# Mutating a minibinder against a GFA family protein

The starting design is a helical minibinder of 87 residues that rests against a GFA family protein, mostly on its loops.

Target sequence: MGVAAATGGCLCGKIRYRSRLPYRYAVHCHCSMCRRSSGAAFMTWVCFPRESFSFTNEQPAVRRTSAEVHRAHCPDCGAQIYMDYQDSSTIDVSIGTLDAADAIQALDNIWVSARLPLLKGFDSDLPQHDGFSPRT

Starting design: MDKEEKIKDLKETIIGNLKHIIAELEEENPEIAKALIKILKKKGIDFEELAAYVKKVKNRVPEVIKKNLKHLLKLIEFLFELEKKLQ

The binder's first helix runs from the target's F132 and P134 past W111, Y85 and M33. Its second helix reaches the target's E68, and its fourth lies against S113, D130 and G131.

All structures and effects here come from computation, not experiment. Each variant is compared with the parent sequence, the best design so far. Mutated positions are always the binder's.

## 1. What happens with E to D at position 24 and K to I at position 41?

E24 rests on the target's M33, and K41 forms a salt bridge with its E68. The variant comes out far behind in the prediction, with no reliable placement on the target. Isoleucine cannot pair with a charge and aspartate has less reach, so either mutation could be responsible.

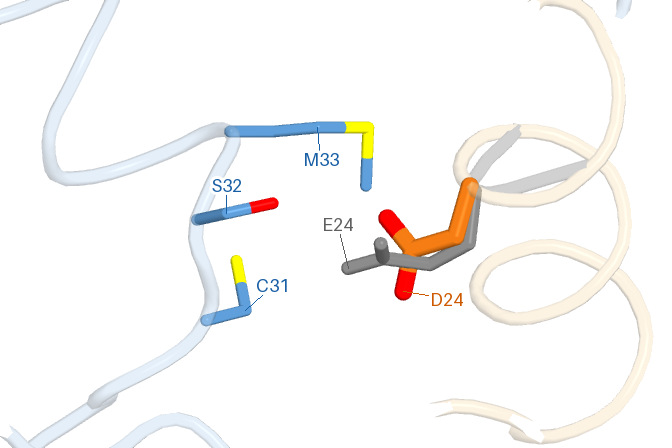
E to D at position 24, overlaid on the parent's pose near C31, S32 and M33, with the old side chain gray, the new one orange and target residues blue. These views use one predicted model apiece and draw its polar contacts as dashes; some don't hold up in repeat predictions, and the text doesn't count them.

## 2. How do D to H at position 9 and N to D at position 68 fare?

D9 only grazes the target's P134, R135 and T136. N68 contacts the target's W111 and hydrogen-bonds to S113 and the D130 backbone. The predicted effect is strongly negative, and the binding mode becomes uncertain. An acid near D130 may be repelled, though position 9 could also contribute.

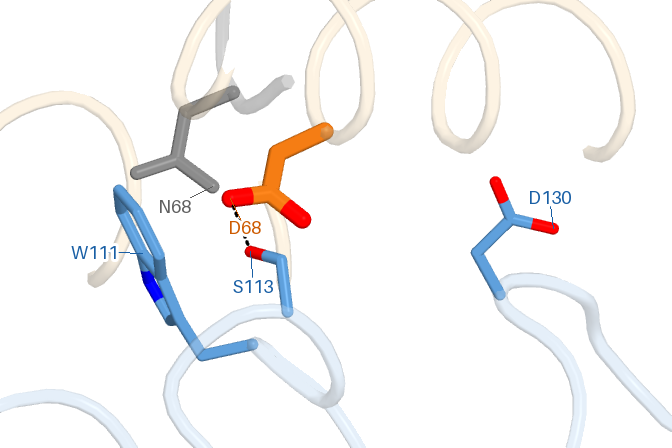
N to D at position 68, with the target's W111, S113 and D130.

## 3. What does E to I at position 83 do?

E83, in the fourth helix, has no lasting contact with the target. The mutation is computed to be highly unfavorable, leaving no dependable pose. The contacts do not explain this.

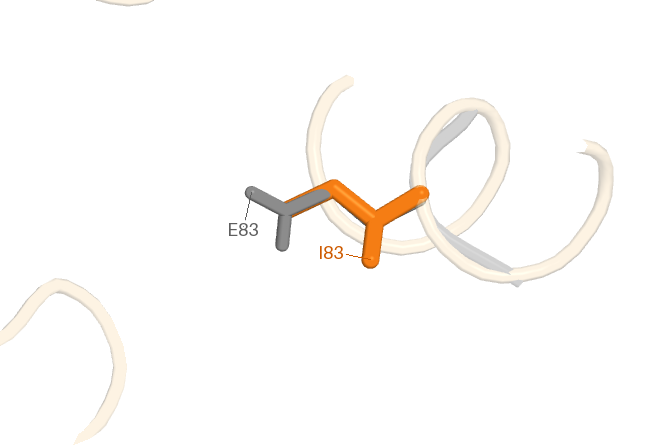
E to I at position 83, overlaid on the parent's pose, with no target residue close enough to show.

## 4. What about T to D at position 13 with K to F at position 67?

T13 lies against the target's F132, S133 and P134, and K67 against its S113 and D130. This is a much poorer predicted binder, and it finds no settled position. Either a charge against nonpolar rings or an aromatic group among polar residues could be costly.

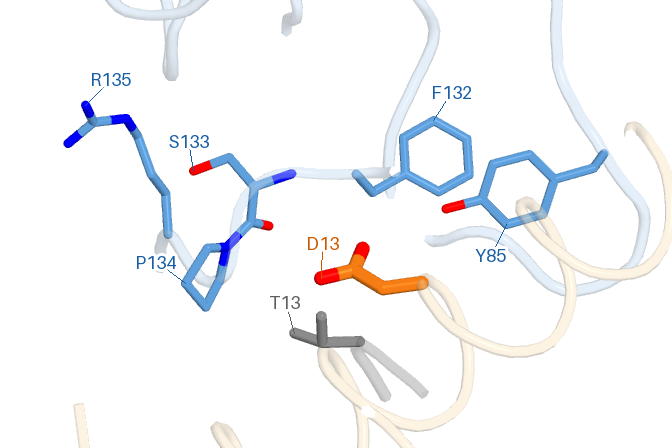
T to D at position 13, with the target's Y85 and F132 through R135.

## 5. What follows from H to Q at position 20 and H to N at position 71?

H20 sits among the target's C31, M33, Y85 and W111, hydrogen-bonding to Y85. H71 touches the target's D130 and G131 and bonds to the F132 backbone. Together the mutations are predicted to be very harmful, with no trustworthy pose. Amides can still hydrogen-bond, so ring shape may matter at one or both sites.

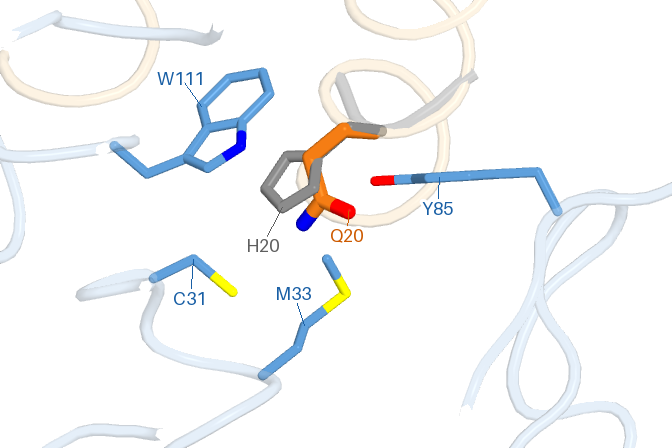
H to Q at position 20, overlaid on the parent's pose beside the target's C31, M33, Y85 and W111.

## 6. How does G to K at position 16 fare?

G16, in the first helix, only brushes the target's Y85 and F132. The variant comes out ahead in the prediction and becomes the parent sequence. K16 lies along both rings and hydrogen-bonds to the target's Y25, probably filling space that glycine leaves empty. The binder's N17 and L75 also gain contacts with G131 and P134, while its K67 leaves D130.

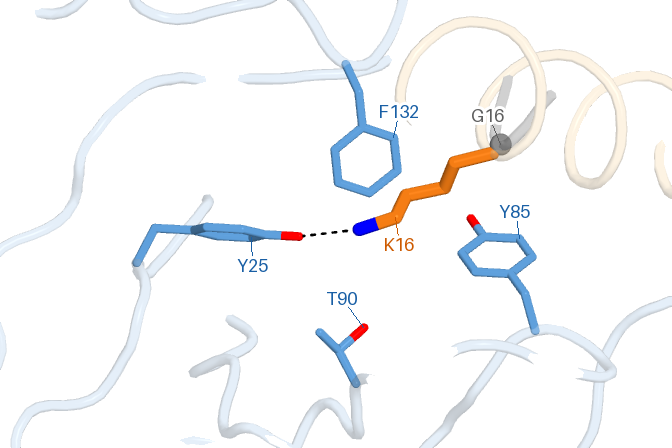
G to K at position 16, with the target's Y25, Y85, T90 and F132.

## 7. What happens with K to D at position 19 and E to D at position 26?

K19 touches the target's E68 and Y85 and bonds to the Q86 backbone. E26 rests on the target's S66 and bonds to the A67 backbone. The predicted effect is negative. D19 hydrogen-bonds to S66 and the backbone of A67 and E68, but D26 loses contact and the binder's K16 releases Y25. The new bonds apparently cannot offset the losses.

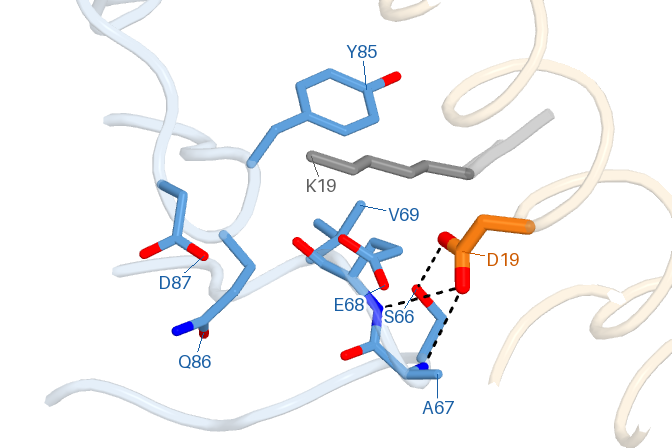
K to D at position 19, with the target's S66 through V69, Y85 and Q86.

## 8. What do I to S at position 21 and E to V at position 26 do?

I21 leans on the target's W111, while E26 holds its S66 and A67. The pair is computed to be strongly unfavorable. Neither new residue keeps a steady contact, and the binder's K16 and H20 lose Y25 and Y85, respectively. Both replacements are probably too short, and valine's side chain cannot hydrogen-bond.

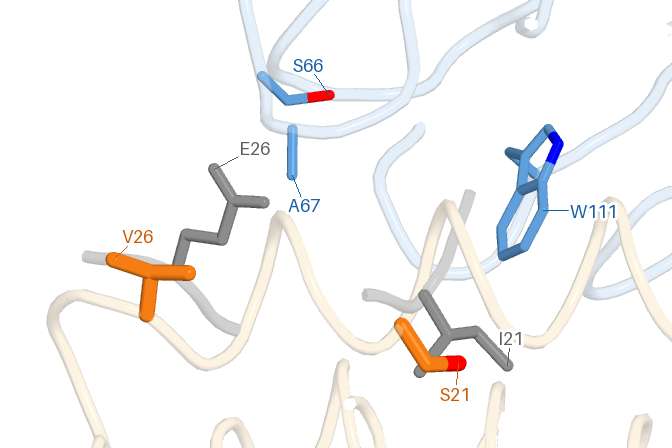
I to S at position 21 and E to V at position 26, with the target's S66, A67 and W111.

## 9. What about N to M at position 17 with H to L at position 20?

N17 contacts the target's W111, G131 and F132 and bonds to the F132 backbone. H20 occupies the pocket between the target's M33, Y85 and W111. The variant falls far behind in the prediction and cannot be placed reliably. Both replacements give up hydrogen bonds, suggesting that hydrophobic bulk is not enough here.

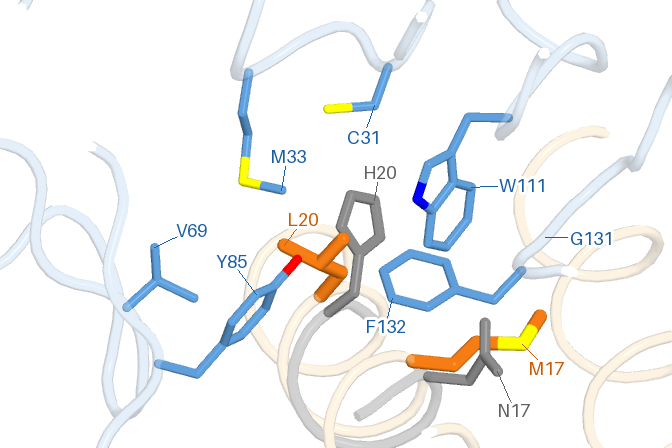
N to M at position 17 and H to L at position 20, with target residues including M33, Y85, W111 and F132.

## 10. How do A to F at position 23 and K to Q at position 67 fare?

A23 sits against the target's M33, and K67 against its S113. The result is a far poorer predicted binder with an uncertain pose. Phenylalanine may crowd the site, though losing the lysine could matter too.

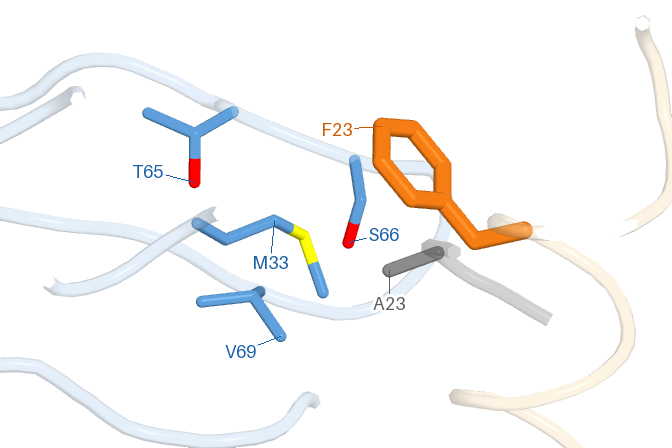
A to F at position 23, with the target's M33, T65, S66 and V69.

## 11. What follows from K to F at position 19 and E to Q at position 26?

K19 spans the target's E68, Y85 and Q86, and E26 meets its S66 and A67. The mutations are predicted to be harmful. F19 still touches E68 and Y85 but lacks the Q86 bond, Q26 loses contact, and the binder's K41 loses its salt bridge. Glutamine matches glutamate in length, so charge may matter at position 26.

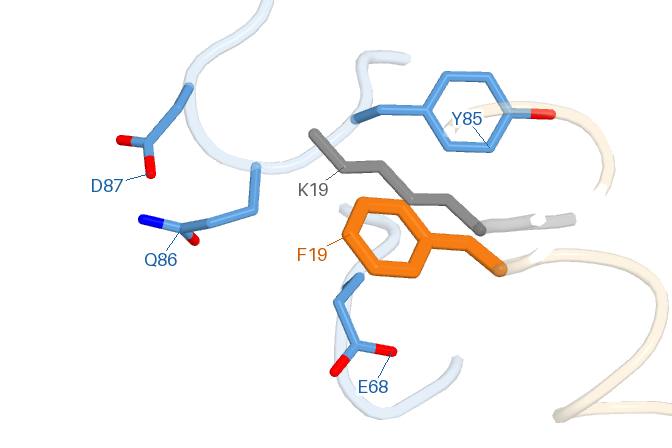
K to F at position 19, with the target's E68, Y85, Q86 and D87.

## 12. What does H to T at position 71 do?

H71 lies on the target's D130 and G131 and bonds to the F132 backbone. The mutation is computed to be unfavorable. T71 keeps only the D130 contact, probably because it is too short to reach farther along the loop.

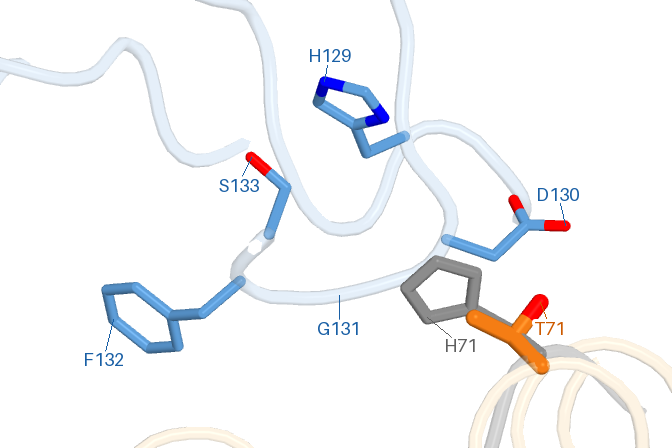
H to T at position 71, with the target's H129 through S133.

## 13. What happens with N to D at position 68 alone?

In the current parent sequence, N68 touches the target's W111 and bonds to S113. The predicted effect is negative. D68 keeps both interactions but sits close to the target's D130, which points to repulsion between the two acids.

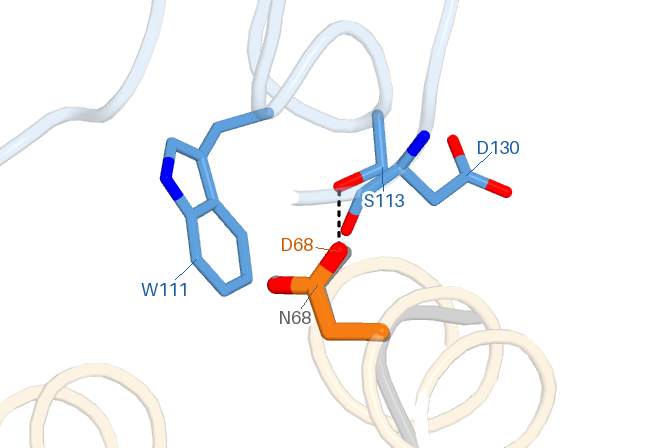
N to D at position 68, beside the target's W111, S113 and D130.

## 14. What about I to L at position 37 with K to R at position 41?

In the second helix, I37 grazes the target's A67 and K41 pairs with its E68. This is a better predicted binder and becomes the parent sequence. L37 settles against A67 and E68. R41 keeps the salt bridge and bonds to the A67 backbone, despite nearing the target's positive R64. The binder's K19 now pairs with E68 too. A closer fit to this loop likely helps, though neither mutation is tested alone.

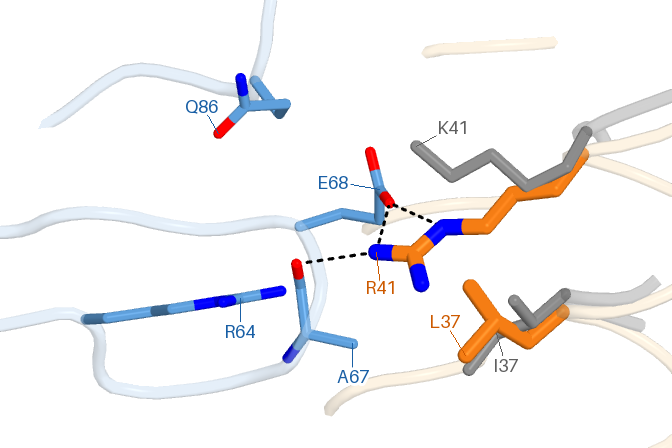
I to L at position 37 and K to R at position 41, with the target's R64, A67, E68 and Q86.

## 15. How do K to F at position 19 and R to M at position 41 fare?

Both old residues form salt bridges with the target's E68, and they bond to its backbone at Q86 and A67, respectively. The variant comes out far behind in the prediction. F19 still touches E68 and Y85, but M41 hardly reaches E68, and the binder's L37 and L40 lose it. Removing both positive partners probably releases this loop.

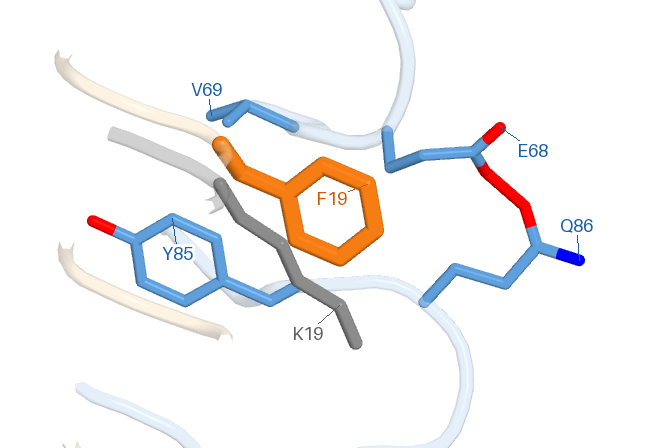
K to F at position 19, with the target's E68, V69, Y85 and Q86.

## 16. What do L to I at position 10 and A to R at position 23 do?

L10 rests on the target's P134, and A23 on its M33. The predicted effect is large and negative. I10 keeps its contact, while R23 adds the target's T65 and S66. However, the binder's H20 loses Y85, E26 comes off S66, and R41 loses its A67 bond. As with phenylalanine, bulk at position 23 may displace neighbors.

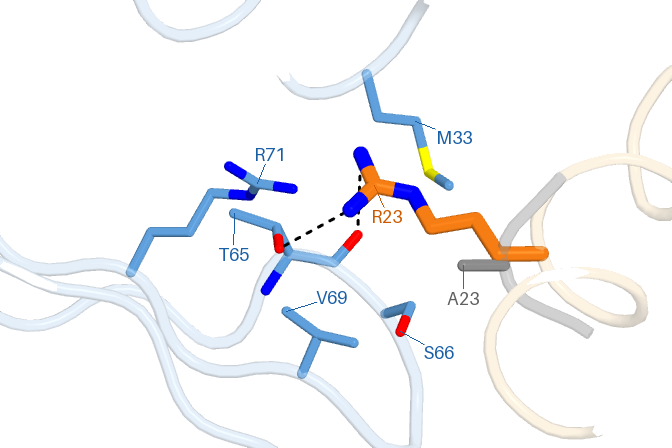
A to R at position 23, with the target's M33, T65, S66, V69 and R71.

## 17. What follows from L to V at position 18 and L to I at position 50?

Neither leucine, in the first and third helices respectively, steadily touches the target. The pair is predicted to be helpful and is carried forward. The new residues make no steady contact either, but the binder's K16 gains a hydrogen bond to the target's T90. Subtle repacking within the binder is possible, though the contacts do not establish a cause.

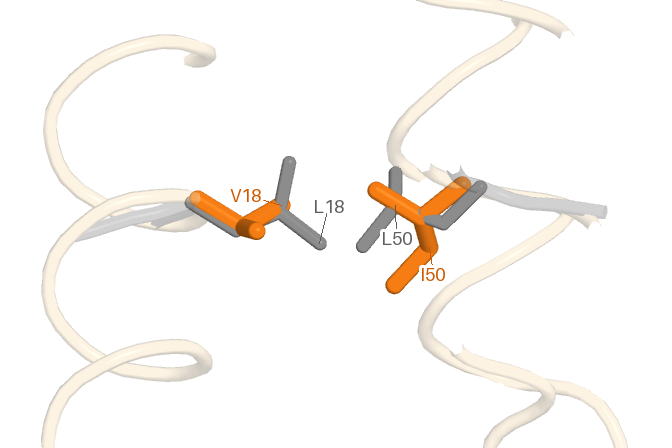
L to V at position 18 and L to I at position 50, with no target residue close enough to show.

## What does this target want from a binder?

The best design combines K16, V18, L37, R41 and I50. It comes out far ahead of the start in the prediction, with a confidently modelled interface.

Final design: MDKEEKIKDLKETIIKNVKHIIAELEEENPEIAKALLKILRKKGIDFEEIAAYVKKVKNRVPEVIKKNLKHLLKLIEFLFELEKKLQ

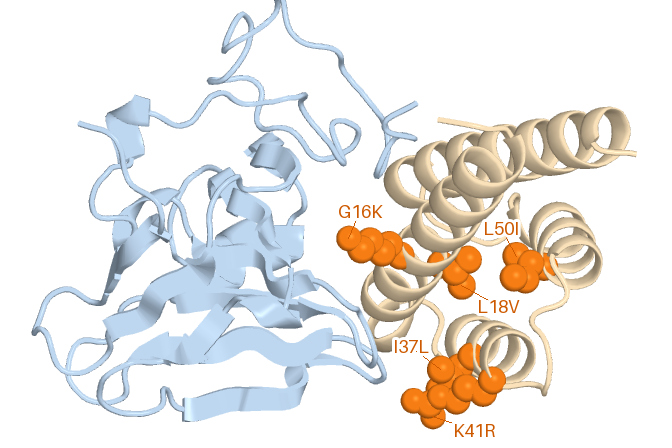
The final complex, with the target pale blue, the binder pale orange and the mutated side chains as orange spheres.

The predictions favor a first helix with lysine at position 16, reaching past the target's Y85 and F132 to Y25 and T90. Alongside it, the binder keeps polar N17, the H20 ring and nonpolar I21 around the target's W111, small A23 against M33, and E26 at S66 and A67. The target's E68 loop appears to prefer positive residues at positions 19 and 41, with leucine at 37. In the fourth helix, neutral N68 suits the target's S113, and H71 reaches the F132 backbone.

The predictions disfavor an acid at position 68, threonine at 71 and, despite its distance from the interface, isoleucine at 83. Evidence from paired mutations, which is less certain, also argues against bulk at 23, replacing H20 or E26, and leaving the target's E68 without positive partners.